# Designing a Minibinder for a Copia-like N-terminal Domain

The site on this retrotransposon Copia-like N-terminal domain-containing protein, from Pentapetalae, posed a problem of mixed chemistry. Aromatic and aliphatic side chains lay among charged residues and loop backbone, so a binder had to cover nonpolar surface without stranding polar groups away from water.

Target sequence: MLTNTMASSAPVPTNLHSHASSVPLLNGTNFSEWRENVEFTLGVLDLDLALTSEKPPELNDKSTKEDKELHKLWEKSNRLSLMFMRMTISANIKSSLLQRN

Starting binder, with four helices and 92 residues: MSPEEALPPFLEALRRGDLEGAIRTLLALLRAIVEEQRRRGGDRRRVDAKERAVREAEREAERVLPTGDSEAAFEALVAALRQLFRIMPSSQ

A model of the two together, with the target as the first chain:
């Protein structure tokens, strides 16, 4: 968290892990349910910017204050939404996928 | 291939724990969705943005899969799953 969005030392919502536990874990039989719950929860947490939009253009000497603010918001959303989604994948599926080789 | 035809292979790869298969079939699903939306004449800017999202996921998989690094491949799968939300209509 010397960077913007590290999990343990910055304003990561303290309830991110508890919200992840309320989403059904992704498996091969619940894709639609999983998708709906992820989309809803990240929208409620205001972390869906990086899900619904691509990374803003690179900052440069001409970047405005608004450009810099958007970059910060997008990068926070990007990091935290990926962290959230990672937590919603079933531990059994994750273990199997990593050992398949 | 239609999105309806592309989804079951992805779900099956997930069920059997086939990481490379899950990535490849997910990419095929994403591509099928964008191609269907382009054929239906959707807003060009929106479809082009979705095309970029699919290409981003495809590039990452091409970089990662040859390495044999399963942790990197898992992260690529997660990132490709996130691209679904940019590509698919809202599920509300």
């Amino acid at each position: 968290m010397l960077t913007n969005t590290m999990a343990s030392s910055a304003p990561v919502p303290t309830n991110l892990h508890s919200h992840a536990s309320s989403v059904p874990l992704l498996n091969g039989t619940n894709f639609s349910e999983w998708r709906e719950n992820v989309e809803f929860t990240l929208g409620v947490l205001d972390l869906d910017l990086a899900l619904t939009s691509e990374k803003p253009p690179e900052l440069n000497d001409k970047s405005t204050k608004e450009d810099k603010e958007l970059h910060k918001l997008w990068e926070k959303s990007n990091r935290l939404s990926l962290m959230f989604m990672r937590m919603t994948i079933s531990a059994n599926i994750k273990s199997s996928l990593l050992q398949r080789n | 291939m239609s999105p309806e035809e592309a989804l079951p292979p992805f779900l099956e790869a997930l069920r059997r724990g086939d990481l490379e298969g899950a990535i490849r079939t997910l990419l095929a699903l994403l591509r099928a969705i964008v191609e269907e939306q382009r054929r239906r004449g959707g807003d060009r800017r929106r479809v082009d943005a979705k095309e970029r999202a699919v290409r981003e996921a495809e590039r990452e998989a091409e970089r990662v899969l040859p390495t044999g690094d399963s942790e990197a491949a898992f992260e690529a799968l997660v990132a490709a799953l996130r691209q679904l939300f940019r590509i698919m209509p809202s599920s509300q």

All structures and binding effects were computed with a model, and none was measured. Each variant was built from the running best and compared with it. Substitutions always refer to the binder.

## Leu11Met and Leu81Asn

This pair was predicted to be strongly deleterious, and no reliable binding pose emerged. Leu11 in helix 1 had packed against target Phe31, and Leu81 in helix 4 against target Trp34. Asparagine was plausibly too polar for that aromatic surface, although methionine's different shape could also have mattered.

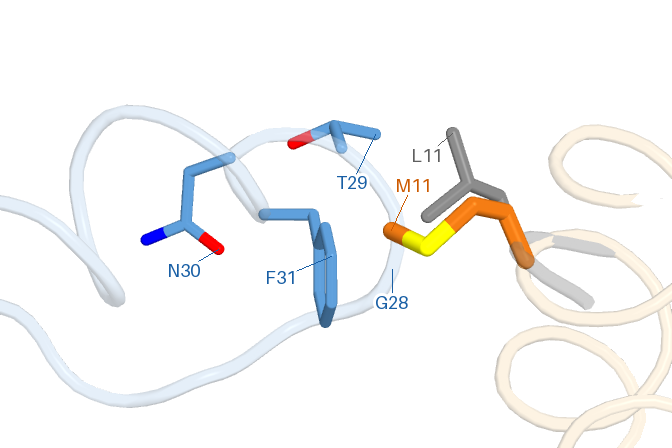
Leu11Met near target Gly28 and Phe31, with the old side chain gray, the new one orange and target residues blue. Dashes in these pictures mark polar contacts in a single prediction; the text follows the consensus of the predictions, so the two can differ.

## Leu81Tyr and Arg86Asn

The model predicted severe destabilization of the complex and could not place the binder confidently. Tyrosine added bulk and a hydroxyl where leucine had met target Trp34. Binder Arg86, also in helix 4, had hydrogen-bonded to the backbone of target Ala50 and Ser53, which the shorter asparagine might not have reached.

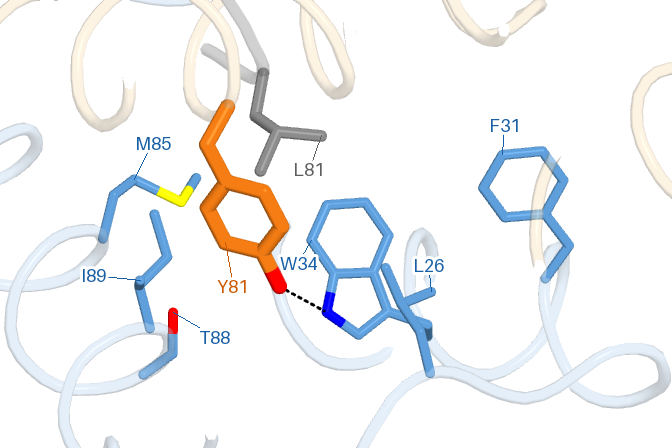
Leu81Tyr with target Phe31, Trp34 and Met85.

## Ile33Leu, Lys50Ala and Arg82Lys

These substitutions were predicted to be beneficial, and the variant became the running best. Only position 82, in helix 4, touched the target steadily. Lysine retained arginine's packing on target Leu82 and Met85 and its hydrogen bond to target Asn78. It also shifted from target Leu51 to Ala50, taking up a backbone hydrogen bond that binder Arg86 lost. The slimmer cation may have fitted better, but its contribution was not isolated.

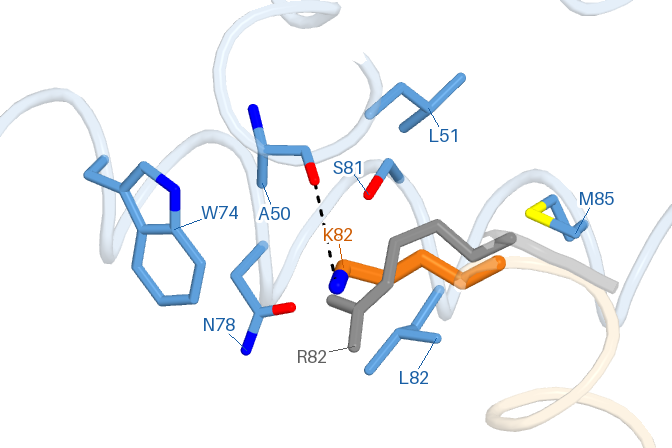
Arg82Lys among target Ala50, Asn78, Leu82 and Met85.

## Phe74Tyr and Arg86Asn

This variant was predicted to destabilize the complex. In helix 4, Tyr74 kept contact with target Lys94 and Leu97 but exchanged Ile89 for Arg86 and Leu98. Binder Asn86 preserved a backbone-to-backbone hydrogen bond with target Leu51, yet lost arginine's packing on target Leu51 and Glu54. Shortening that side chain probably left the loop less well covered.

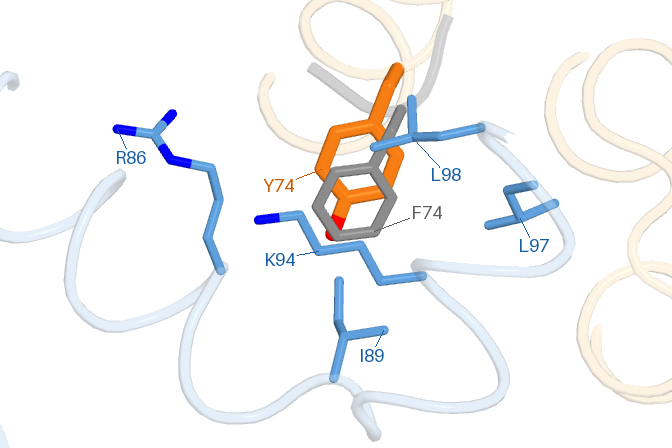
Phe74Tyr beside target Arg86, Ile89, Lys94 and Leu97.

## Leu11Phe, Leu14Ala, Val78Asp and Ala79Val

A strongly deleterious effect was predicted, with no dependable pose. In helix 1, Leu11 had contacted target Gly28 and Phe31, and Leu14 target Leu26 and Ile93. In helix 4, Val78 had rested on target Arg86, while Ala79 grazed target Leu82. Resizing these nonpolar side chains and introducing a charge may have spoiled their fit.

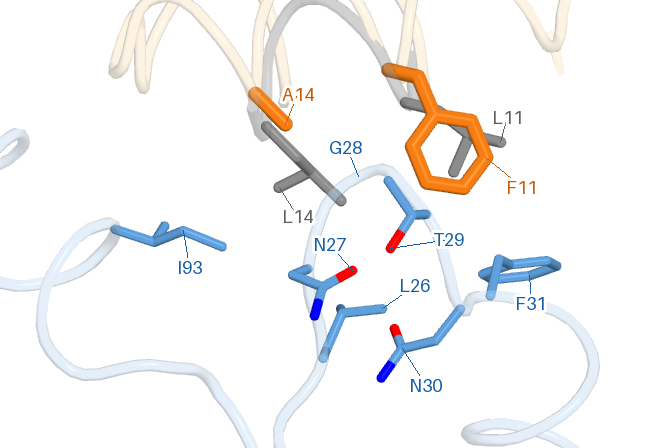
Leu11Phe and Leu14Ala overlaid on the earlier pose, near target Leu26, Phe31 and Ile93.

## Leu11Ile, Glu56Arg, Pro66Gly and Phe85Leu

The combination was predicted to be highly destabilizing, and its placement was uncertain. Phe85 in helix 4 had spanned target Trp34, Arg35, Val38, Glu39, Leu51 and Met85, a surface leucine probably could not fill. Isoleucine also altered the branching beside target Phe31. Positions 56 and 66, in helix 3, had lacked steady target contacts.

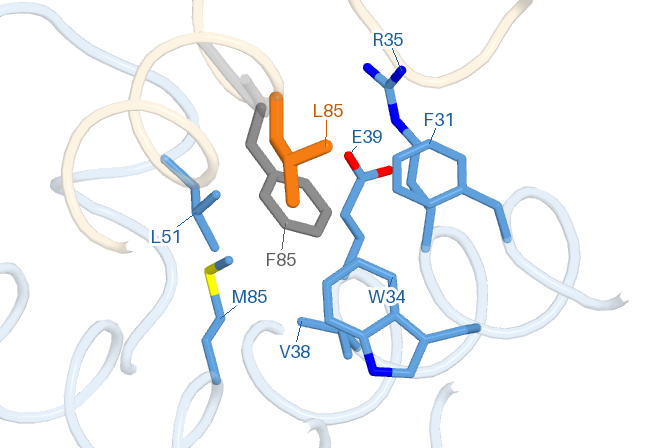
Phe85Leu with target Trp34, Arg35, Val38 and Met85.

## Gly68Pro, Val78Ile and Arg86Glu

Here the prediction was strongly deleterious, without a credible pose. Glutamate at binder position 86 would have faced target Glu54, suggesting charge repulsion. Isoleucine enlarged the side chain resting on target Arg86, and proline may have strained a binder loop that had no steady target contact.

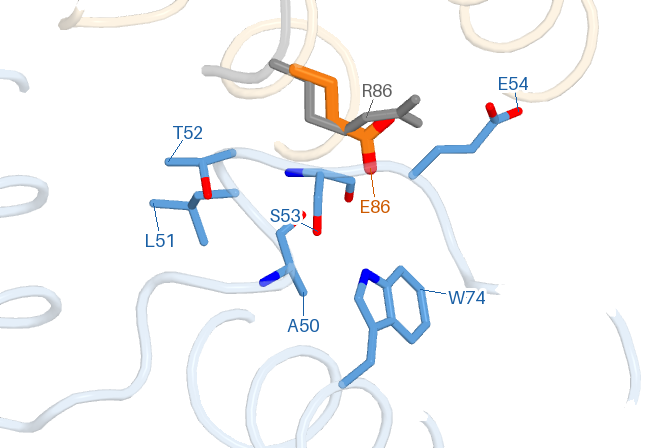
Arg86Glu overlaid on the earlier pose, beside target Leu51, Ser53 and Glu54.

## Leu14Phe and Gly17Ile

These substitutions were predicted to destabilize the complex greatly, leaving its geometry unresolved. Leu14 had packed on target Leu26 and Ile93, while Gly17, in the following loop, only brushed target Ser96. The added bulk may have crowded the interface, or isoleucine may have resisted a turn that glycine allowed.

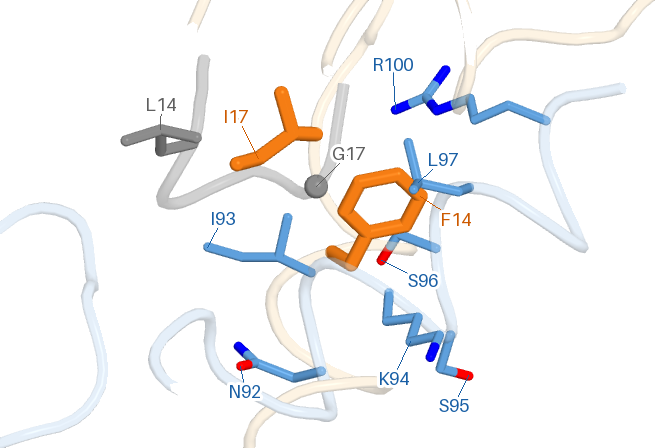
Leu14Phe and Gly17Ile overlaid on the earlier pose, near target Ile93 and Ser96.

## Leu14Val, Lys82Asn, Leu84Arg and Arg86Trp

The set was predicted to be severely deleterious and yielded no trustworthy pose. Valine shortened the side chain at target Ile93, and arginine put a charge where Leu84 in helix 4 had met target Phe31. Binder positions 82 and 86 both lost long cations, probably sacrificing reach toward target Asn78 and the loop around target Leu51.

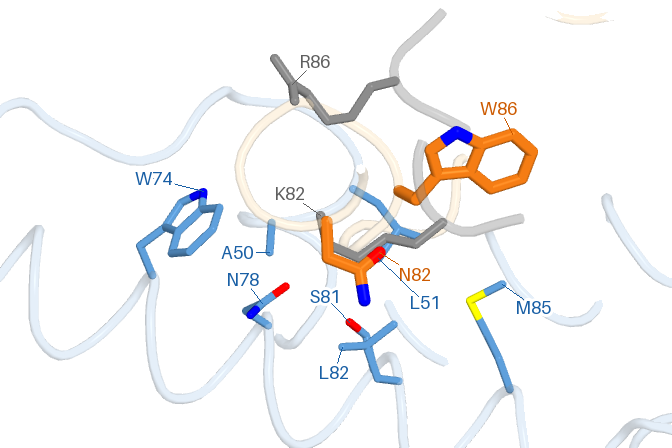
Lys82Asn and Arg86Trp overlaid on the earlier pose, with target Ala50, Leu51 and Asn78.

## Leu19Tyr and Ala79Ser

Marked destabilization was predicted, and the binder found no well-defined position. Leu19 in helix 2 had packed on target Leu97, and Ala79 had lightly touched target Leu82. Both replacements brought hydroxyls toward nonpolar surfaces, where shedding water may have been costly.

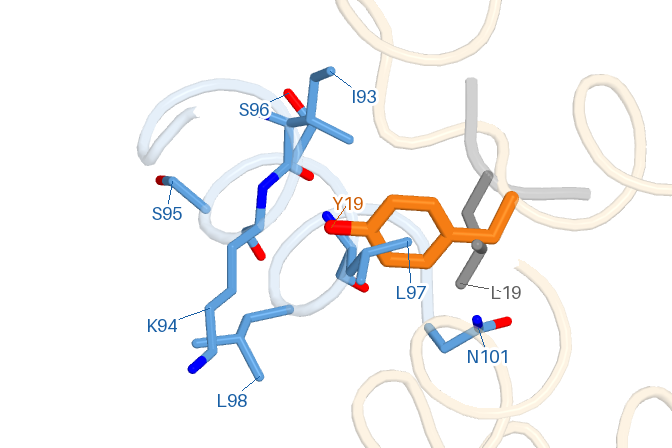
Leu19Tyr overlaid on the earlier pose, near target Ile93 and Leu97.

## Leu19Asn, Glu75Arg, Phe85Tyr and Arg86Lys

This variant was predicted to be very deleterious, with no convincing pose. Glu75 in helix 4 had formed a salt bridge with target Arg86, so reversing its charge probably caused repulsion. Asn19 and Tyr85 added polarity near target Leu97 and Trp34, respectively. Lysine kept the charge at binder position 86, but its effect could not be separated.

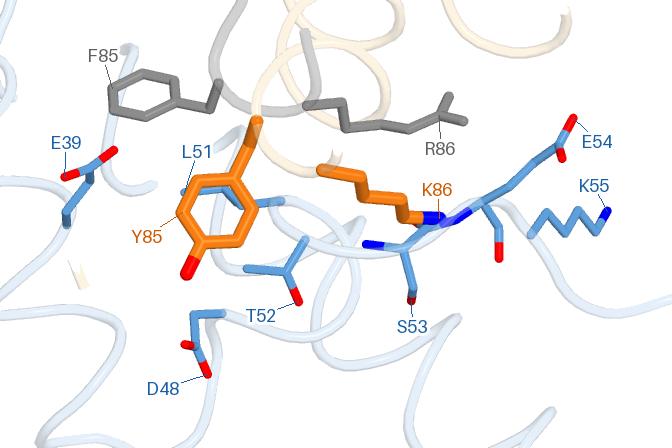
Phe85Tyr and Arg86Lys overlaid on the earlier pose, with target Glu39, Leu51 and Glu54.

## Pro8Lys, Leu29Phe, Glu75Asp and Gln83Asp

Together these were predicted to stabilize the complex, and all were carried forward. Asp75 lost glutamate's packing on target Arg86 but kept the salt bridge, suggesting that charge mattered more than length. The other positions, in helices 1, 2 and 4, had no steady target contacts. Elsewhere, binder Glu4 gained a hydrogen bond to target Ser32, while binder Arg86 lost its backbone bond to target Leu51. These contacts did not clearly explain the gain.

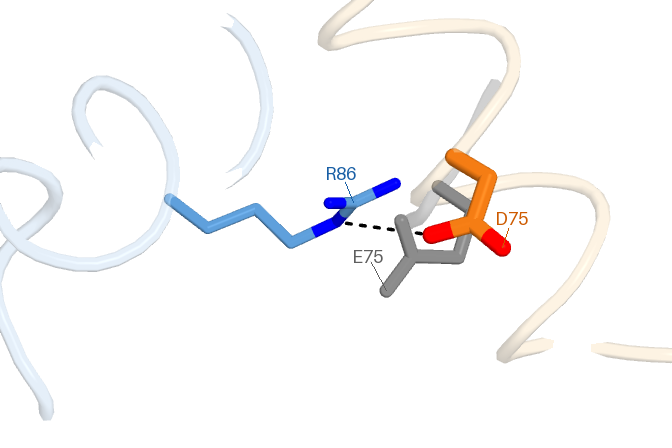
Glu75Asp beside target Arg86.

## Pro3Gly, Glu4Asp, Leu7Ala and Glu20Asp

The predicted effect was strongly deleterious. In helix 1, Gly3 and Asp4 lost their predecessors' contacts with target Phe31, although Asp4 still hydrogen-bonded to target Ser32. Ala7 continued to touch target Phe31 with a much smaller side chain, and position 20 remained without a steady contact. Poorer coverage of the aromatic ring was a plausible cause.

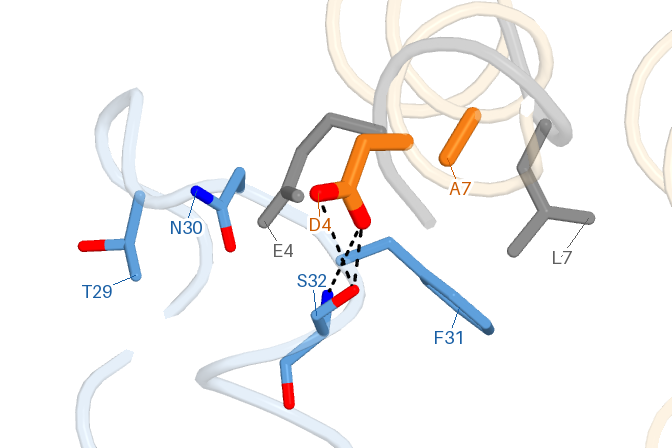
Glu4Asp and Leu7Ala next to target Phe31 and Ser32.

## Glu20Leu, Leu81Arg, Met88Phe and Ser90Gly

The complex was predicted to be greatly destabilized, and no pose was reliable. Arginine, like asparagine and tyrosine before it, brought polarity to the position that had packed on target Trp34. In the binder's tail, Met88 had made a backbone hydrogen bond to target Arg35, and Ser90 had skimmed target Arg35 and Glu39. Glu20 had lacked a steady partner.

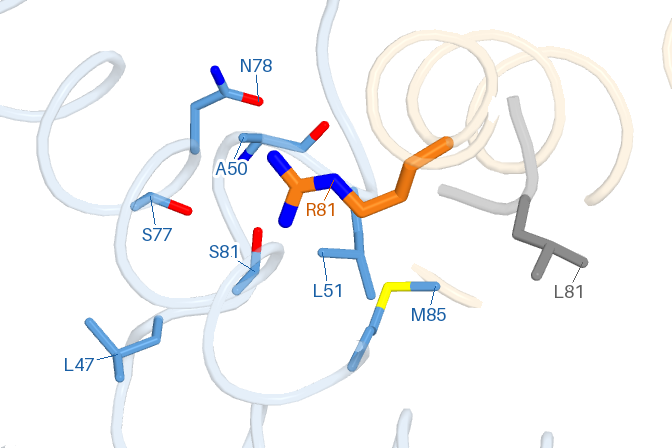
Leu81Arg overlaid on the earlier pose, among target Leu51, Ser81 and Met85.

## Glu4Ser, Ala49Ile and Val78Ala

This variant was predicted to be highly deleterious. Ser4 lost glutamate's contacts with target Phe31 and Ser32, and Ala78 touched target Met85 in place of Leu82 and Arg86. Binder Lys82 also lost its hydrogen bond to target Ala50. Ile49 in helix 3 gained packing on target Glu54, apparently too little to compensate.

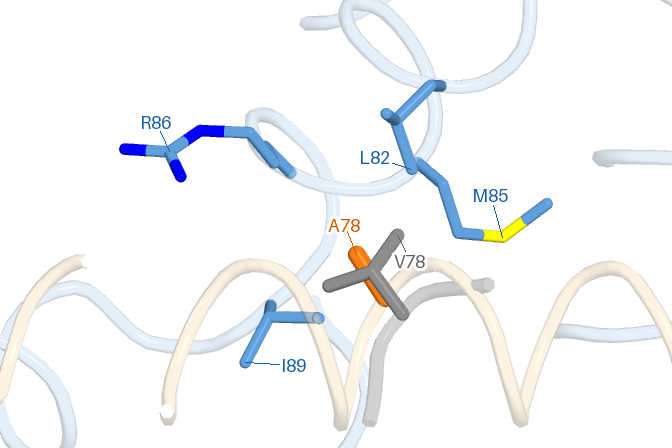
Val78Ala with target Leu82, Met85, Arg86 and Ile89.

## Leu26Phe and Met88Ile

The pair was predicted to be beneficial and joined the running best. Phe26 in helix 2 just reached target Ile89, where leucine had made no steady contact. Ile88 retained the backbone hydrogen bond to target Arg35. Helix 1 rearranged its contacts: Glu4 and Lys8 met target Gly28, and Leu7 met target Leu26, while Leu11 and Leu14 left those same residues. The benefit may therefore have been indirect.

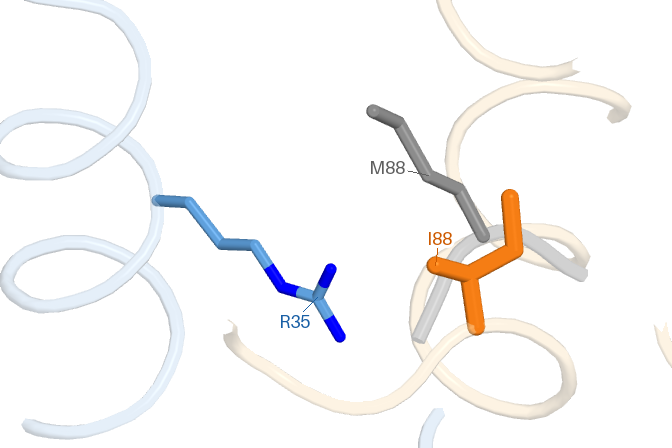
Met88Ile beside target Arg35.

## Glu12Ala and Glu56Arg

These substitutions were predicted to be neutral and were not retained. Neither position, in helices 1 and 3, contacted the target steadily before or after, which probably explained the tolerance. Glu56Arg was thus an unlikely cause of the earlier loss in the variant containing Phe85Leu.

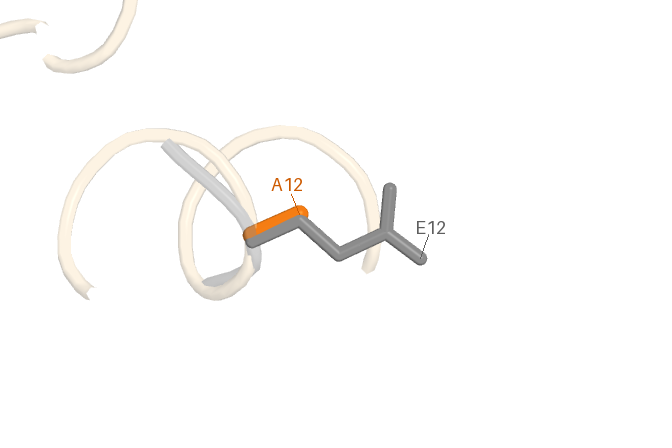
Glu12Ala, with no target residue close enough to be drawn.

## The final design

The best design combined Pro8Lys, Leu26Phe, Leu29Phe, Ile33Leu, Lys50Ala, Glu75Asp, Arg82Lys, Gln83Asp and Met88Ile. It was predicted to be far more favorable than the start, with a confidently modelled interface. Binder Phe29 and Leu33, which had no steady contacts when introduced, now packed on target Phe31.

Final sequence: MSPEEALKPFLEALRRGDLEGAIRTFLAFLRALVEEQRRRGGDRRRVDAAERAVREAEREAERVLPTGDSEAAFDALVAALKDLFRIIPSSQ

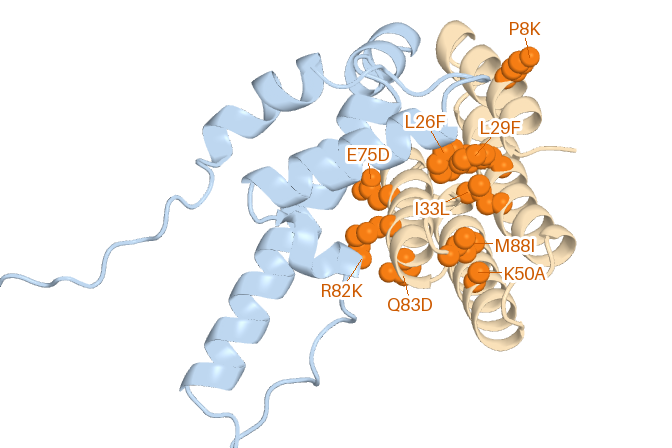
The final complex, with the target pale blue, the binder pale orange and side chains differing from the start as orange spheres.

## What the predictions favored

Helix 4 carried the center of the interface. The predictions favored Leu81 and Phe85 against target Phe31, Trp34 and Met85, with Val78 and Phe74 covering target Ile89. Around them, binder Leu7, Leu11, Leu14 and Leu19 supplied aliphatic packing, and Glu4 reached the target loop at Gly28.

The polar edges favored an acid at binder position 75 opposite target Arg86, lysine at 82 reaching target Ala50 and Asn78, and arginine at 86 pairing with target Glu54.

Because substitutions came in groups, these preferences remained inferences. The predictions argued against reversing the charges at binder positions 75 and 86, adding polarity at 19, 81 or 85, and reshaping the side chains at 11, 14 or 78, even with other nonpolar residues.